# Fitting a helical minibinder to a fatty acid-binding protein

The site on liver-type fatty acid-binding protein from Takifugu rubripes poses a problem of mixed chemistry. Its helices, strands and loops present nonpolar side chains interspersed with lysines and glutamates, so a binder has to cover greasy surface while accommodating the charges beside it.

The target sequence: MSFSGKYQQVSQENFEPFMKAIGLPDEVIQQVKELKSTSEIEQNGNDFKITITTGPKVTVNKFTIGKETEMDTITGEKIKTVFHLDGNKLKVSLKGIESVTELADPNTITMTLGDVVYKTTSKRM

The starting minibinder, 81 residues long: SNGTPRQRMERRLKRMMINTGFWMMIIKQIIEKVEELEFYARRRGDRRMARRFRMHVRNLERLLRRLDRILRRLERMLAAL

The predicted pose of the binder on its target:
Amino acid sequence: MSFSGKYQQVSQENFEPFMKAIGLPDEVIQQVKELKSTSEIEQNGNDFKITITTGPKVTVNKFTIGKETEMDTITGEKIKTVFHLDGNKLKVSLKGIESVTELADPNTITMTLGDVVYKTTSKRM
Amino acid sequence: SNGTPRQRMERRLKRMMINTGFWMMIIKQIIEKVEELEFYARRRGDRRMARRFRMHVRNLERLLRRLDRILRRLERMLAAL
């Protein structure tokens, strides 16, 4: 089963408590909840290209499973990590936090971040 | 608790670093979504709302920088054990 495809985010869980905790107004929080990002995954064996589009911003990540990949942190610091593929789960760790992206069924990808479950669900378009 | 005082402090620092990093990742995701809202506001000509969204982004960016300073301090403390 391949991750390749286009996906639209259909839900996000536990995101609102974080937005409240950092002080966003309720009006902004509701507007954020209505946004839907899209992603495209191209998988060829162990080679991945993931493109995420959020409004005007397009982010592209290319990596190969098992090979060291350099990634930018949010402050511009470069870190090195390795992506792992465990069956239908794509895993990576950044500064001790694990991201798990799972192909839950042929049309559904979920992503979970950290011990406190921040979870998104996306459907194949 | 289990371990020497050094081992307990090491575990504590690592937990604090993980929590700090998690918040930074979440805040980055929120910034990207608020920037998307700003984009749409500008496209529809709502410059007042776009400036309000930009203000929120700036506030969140300041929070990220504060958390990054905390994370760097934790890294130094861990290295000094």
């Amino acid at each position: 089963m391949s991750f390749s495809g286009k996906y639209q985010q259909v839900s996000q869980e536990n995101f609102e408590p974080f937005m409240k905790a950092i002080g966003l107004p309720d009006e902004v929080i509701q507007q954020v909840k209505e946004l839907k990002s899209t992603s495209e995954i191209e998988q060829n064996g162990n080679d991945f290209k993931i493109t995420i589009t959020t409004g005007p911003k397009v982010t592209v990540n290319k990596f190969t499973i098992g090979k060291e990949t350099e990634m930018d942190t949010i402050t511009g610091e470069k870190i090195k990590t390795v992506f792992h593929l465990d069956g239908n789960k794509l895993k990576v760790s950044l500064k001790g936090i694990e991201s798990v992206t799972e192909l839950a069924d042929p049309n559904t990808i979920t992503m979970t971040l950290g011990d406190v479950v921040y979870k998104t669900t996306s459907k194949r378009m | 608790s289990n371990g020497t005082p050094r081992q307990r402090m090491e575990r504590r620092l690592k937990r604090m670093m993980i929590n700090t990093g998690f918040w930074m990742m979440i805040i980055k995701q929120i910034i990207e979504k608020v920037e998307e809202l700003e984009f749409y506001a500008r496209r529809r000509g709502d410059r007042r709302m776009a400036r309000r969204f930009r203000m929120h982004v700036r506030n969140l960016e300041r929070l990220l920088r504060r958390l990054d300073r905390i994370l760097r301090r934790l890294e130094r403390m861990l290295a000094a054990l």

All structures and binding outcomes here come from computation, not measurement. Each mutant is built on the incumbent, the best design so far, and compared with it. Swaps always refer to the binder.

## I18T+K33L+E36F

The predicted effect of I18T+K33L+E36F is probably negative. In the binder's first helix, Thr18 gains a hydrogen bond to the target's Gly96 backbone, and Leu33 keeps the lysine's neighbours. Phe36 gives up the glutamate's hydrogen bond to target Gly55 and trades Thr54 for Pro56. The ring may be too bulky here, though no swap is isolated.

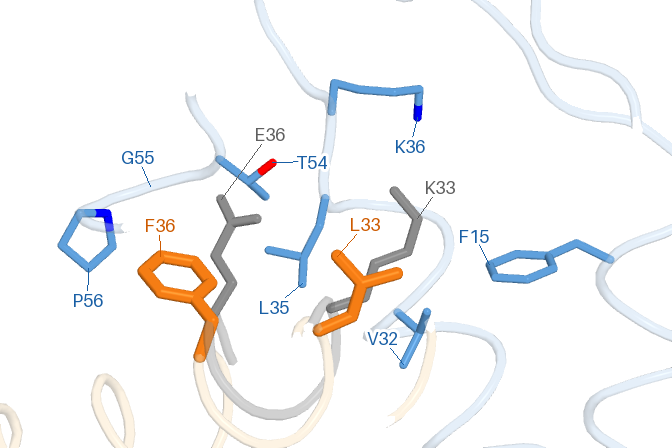
E36F and K33L near target Phe15, Leu35 and Gly55, with old side chains gray, new ones orange and target residues blue. Only one of the repeated predictions is pictured each time, with dashes for its possible hydrogen bonds; the text goes by what most predictions agree on, which may be fewer bonds.

## I18A+G21F+E32D

I18A+G21F+E32D is expected to be a far stronger binder and becomes the incumbent. Where the binder's Gly21 only grazes target Ile97, Phe21 lies against Leu94, Lys95 and Ile97. Binder Ala18 also settles against Ile97, and Asp32 preserves the salt bridge to target Lys57. Filling the space beside a glycine, with a residue better suited to a helix, plausibly helps, but the credit is shared.

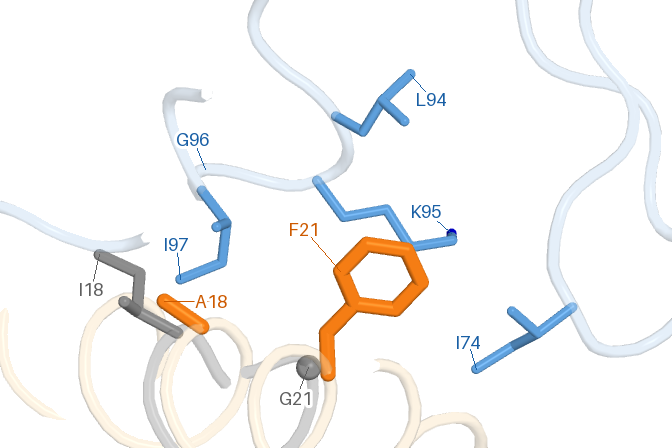
G21F and I18A beside target Leu94, Lys95 and Ile97.

## E36I

E36I has a positive predicted effect and is carried forward. The hydrogen bond to target Gly55 goes, but the isoleucine keeps the target's Leu35 and Thr54 and adds Pro56 and Lys57. A compact, uncharged side chain seems to suit this spot better than a carboxylate, which is costly to strip of water.

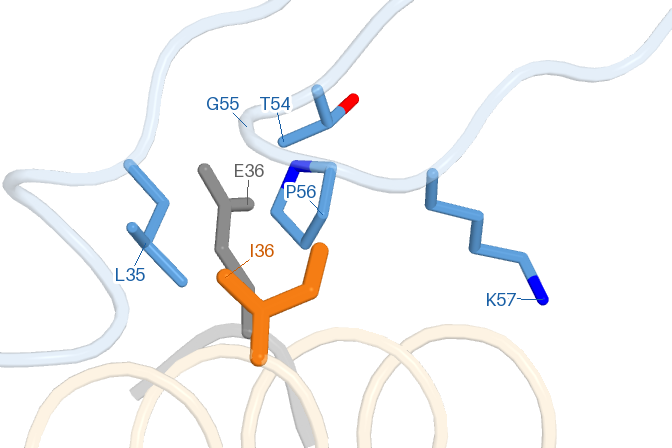
E36I among target Leu35, Thr54, Pro56 and Lys57.

## M25I+Q29R+M49R

For M25I+Q29R+M49R the predicted effect is neutral, and the incumbent stays. Binder Ile25 adds target Ile74 to the methionine's contacts, while Arg29 loses the glutamine's hydrogen bond to target Tyr118. Arg49, on the binder's second helix, hardly reaches target Gln31. Small gains and losses may cancel.

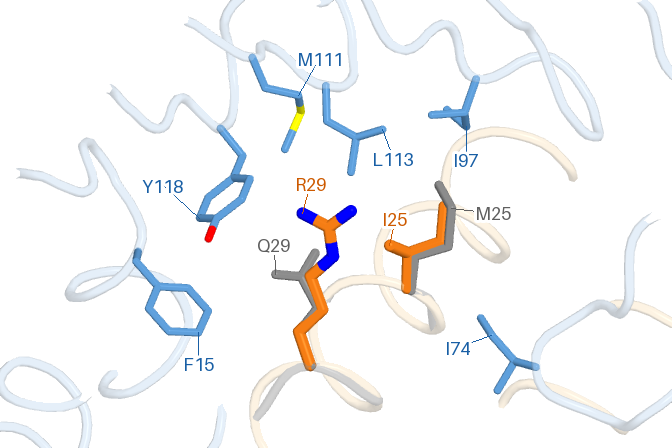
M25I and Q29R with target Ile74, Leu113 and Tyr118.

## M25I+I26Y+L63A

A weaker binder is expected from M25I+I26Y+L63A. The new Tyr26 reaches target Asn14 and hydrogen-bonds to the Phe15 backbone, but the binder's Phe22, Trp23 and Ile30 each lose a packing partner. Ala63 no longer reaches target Ile22. The tyrosine may displace its neighbours, although the truncation could also contribute.

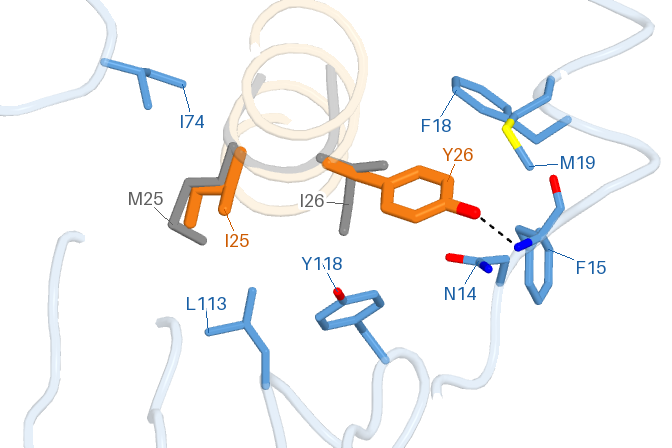
I26Y and M25I with target Asn14, Phe15, Phe18 and Leu113.

## M17I+Q29R

M17I+Q29R leaves predicted binding about level and is set aside. Binder Ile17 only brushes target Lys95. Arg29 still rests against target Tyr118 but lacks the glutamine's hydrogen bond, which suggests that this bond is worth little.

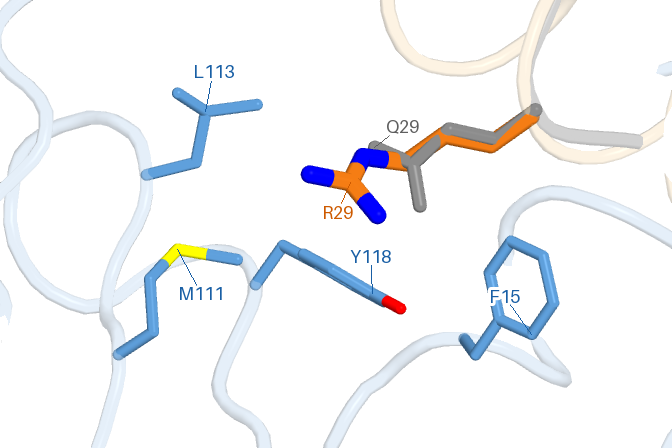
Q29R near target Phe15, Met111 and Tyr118.

## I27T+R42E+R52Y

The predicted effect of I27T+R42E+R52Y is negligible, so the incumbent holds. Binder position 27 stays marginal to target Ile22, and position 42 makes no lasting contact. Tyr52 exchanges a salt bridge with target Glu27 for packing against Val28, which may be a roughly even trade.

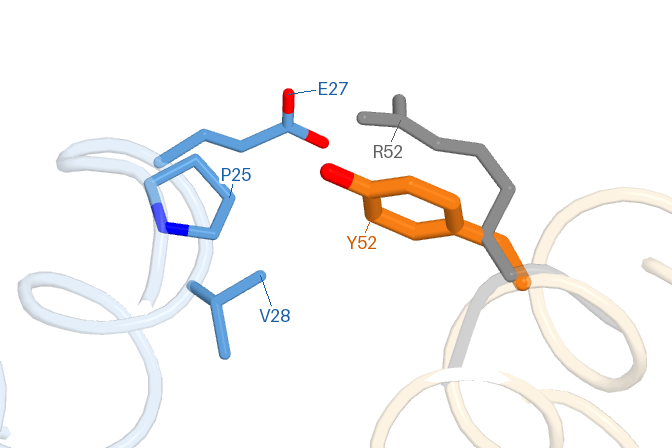
R52Y beside target Pro25, Glu27 and Val28.

## K33L+R52Y

K33L+R52Y is expected to be a slightly stronger binder, and both swaps are kept. Binder Leu33 meets the same target residues as the lysine (Phe15, Val32 and Leu35) without bringing a charge among them, and Tyr52 again finds target Val28. The leucine may be the better match, but neither swap is tested alone.

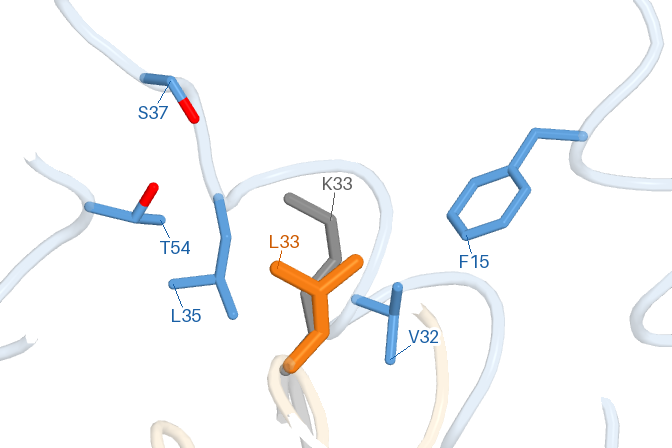
K33L against target Phe15, Val32 and Leu35.

## M25I+Q29R+I30G

With M25I+Q29R+I30G the predicted effect is slightly positive, giving a new incumbent. Binder Ile25 trades target Ile97 for Ile74, while Arg29 and Gly30 both lose their packing against target Phe15. Nearby, binder Trp23 gains target Ala21 and binder Ile26 gains target Ile22. Removing bulk might let the helix resettle, but the contacts do not clearly explain the gain.

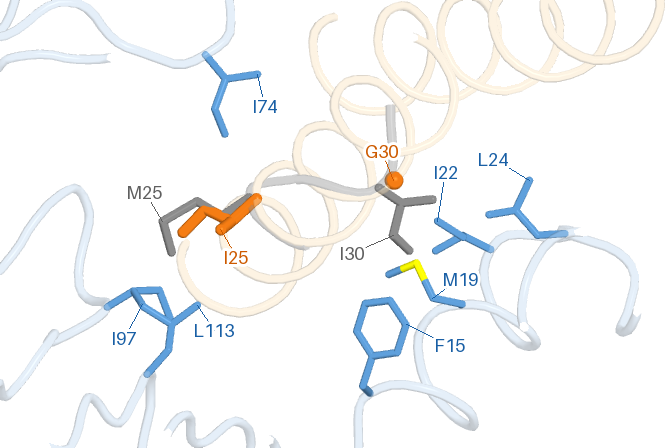
M25I and I30G with target Phe15, Met19, Ile22 and Ile74.

## K28F+L33D

K28F+L33D has a neutral predicted effect and is not retained. Binder Phe28 lies on target Ile74, as the lysine does. Asp33 loses target Phe15 but stays against Val32 and Leu35. Unless other changes compensate, position 33 tolerates charge better than its greasy surroundings suggest.

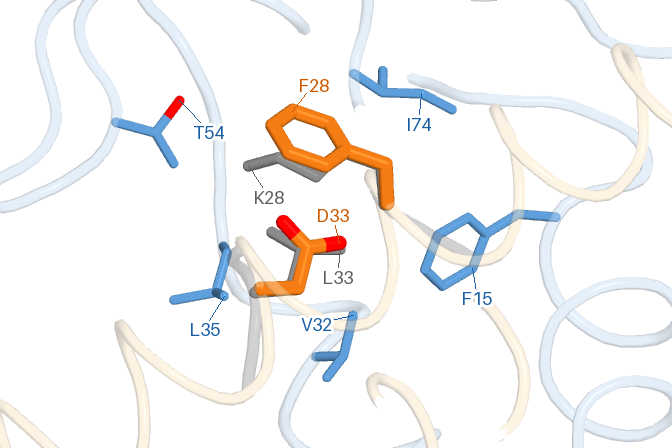
L33D and K28F with target Val32, Leu35 and Ile74.

## I36S

I36S is expected to bind about as well as the incumbent, which keeps its isoleucine. Of the old target contacts, serine retains only Pro56. The earlier gain at this position may therefore owe more to removing glutamate than to adding nonpolar surface.

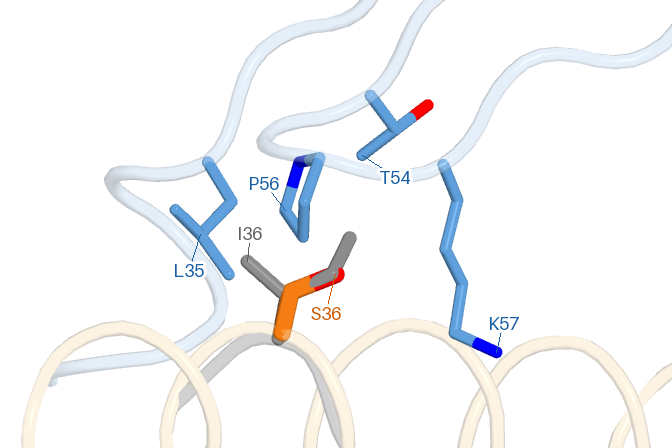
I36S beside target Leu35, Thr54, Pro56 and Lys57.

## F21L+R29K+G30A

No appreciable change is predicted for F21L+R29K+G30A, and the incumbent stands. Binder Leu21 loses target Ile74 but still covers Leu94, Lys95 and Ile97, so an aromatic ring may be dispensable. Lys29 hydrogen-bonds to target Tyr118 and Ala30 meets target Met19, with no net benefit to the mutant.

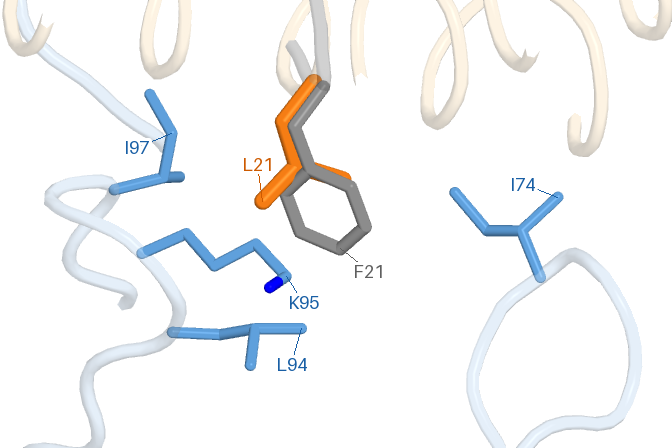
F21L with target Ile74, Leu94, Lys95 and Ile97.

## K28M+L37D

The predicted effect of K28M+L37D is negative. Binder Met28 maintains the contact with target Ile74, whereas Asp37 largely withdraws from the target's Gln31, Val32 and Leu35. Since position 28 also accepts phenylalanine, the likelier cause is a short carboxylate replacing leucine on a mostly nonpolar patch.

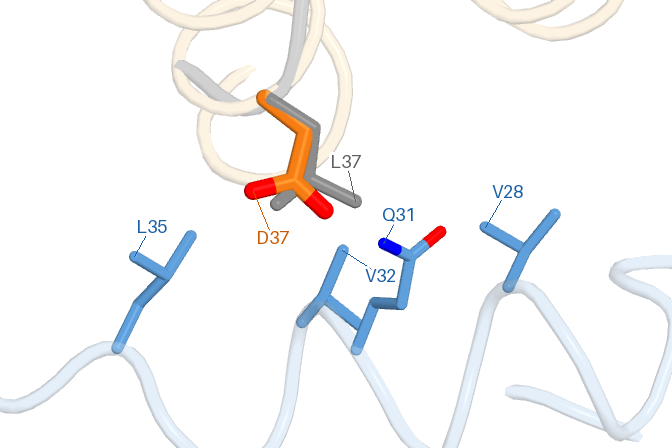
L37D near target Gln31, Val32 and Leu35.

## A18L+F53L

A18L+F53L is predicted to be neither stronger nor weaker and is left behind. Binder Leu18 touches target Gly96 and Ile97 just as alanine does, and Leu53 sits more firmly on target Val28. Extra bulk at position 18 appears to add little.

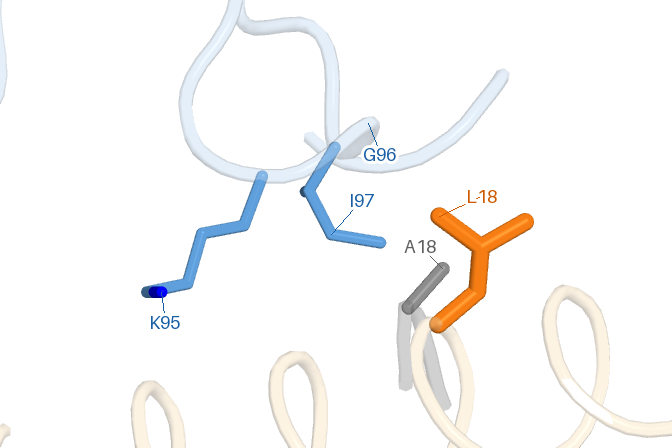
A18L beside target Lys95, Gly96 and Ile97.

## I25Y+L33F+Y52Q

I25Y+L33F+Y52Q is expected to be a weaker binder. Binder Tyr25 keeps target Leu113 but loses Ile74, Phe33 finds no new partners, and Gln52 lets go of target Val28. The binder's Ala18 also lifts away from target Gly96 and Ile97, hinting that the larger rings shift the first helix, though the blame cannot be apportioned.

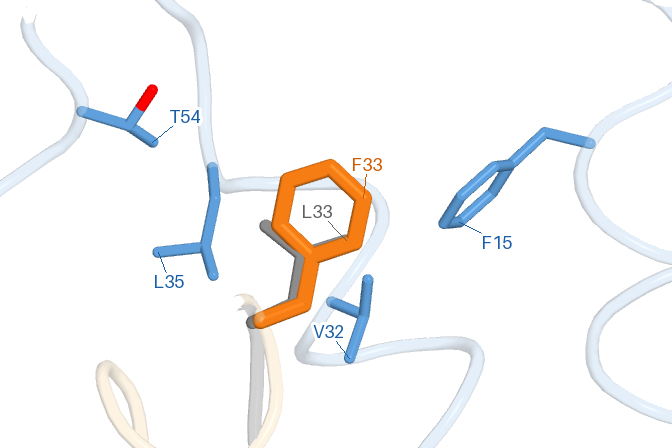
L33F among target Phe15, Val32, Leu35 and Thr54.

## I18A+G21F+M25I+Q29R+I30G+E32D+K33L+E36I+R52Y

The best design overall is the incumbent established by M25I+Q29R+I30G. It is expected to be a far stronger binder than the start, and its interface is modelled with confidence.

Its sequence: SNGTPRQRMERRLKRMMANTFFWMIIIKRGIDLVEILEFYARRRGDRRMARYFRMHVRNLERLLRRLDRILRRLERMLAAL

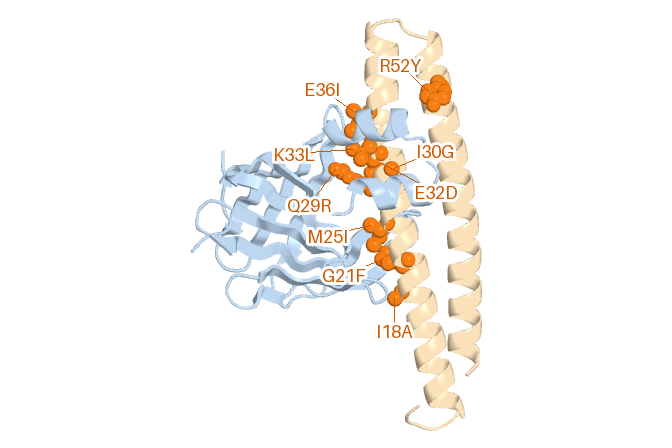
The final complex, with the target pale blue, the binder pale orange and side chains that differ from the start as orange spheres.

## What this target wants

The predictions favor a largely nonpolar face on the binder's first helix. The largest gain comes with a sizeable hydrophobic residue at position 21, against target Leu94, Lys95 and Ile97, introduced together with binder Ala18 and Asp32. The binder's Phe22, Trp23 and Ile26 gather around target Phe18, its Ile25 spans target Ile74 and Leu113, and its Leu37 covers target Val32 and Leu35. Position 36 does best uncharged and modest in size, while position 30 can be very small and positions 28, 29 and 33 seem fairly permissive.

The second helix adds packing, with Tyr52 on target Val28 and Leu60 on target Ile22 and Leu24. Salt bridges join binder Asp32 and Glu35 to target Lys57, binder Arg72 to target Glu77, and binder Glu75 to target Lys95, although their individual worth is untested.

The predictions argue against glutamate at binder position 36. Less certainly, because these swaps come in combinations, they also disfavor phenylalanine there, aspartate at 37, and tyrosine at 25 or 26. Added hydrogen bonds bring no evident reward in this series, so the better prospect is a side chain that covers nonpolar surface without disturbing its neighbours.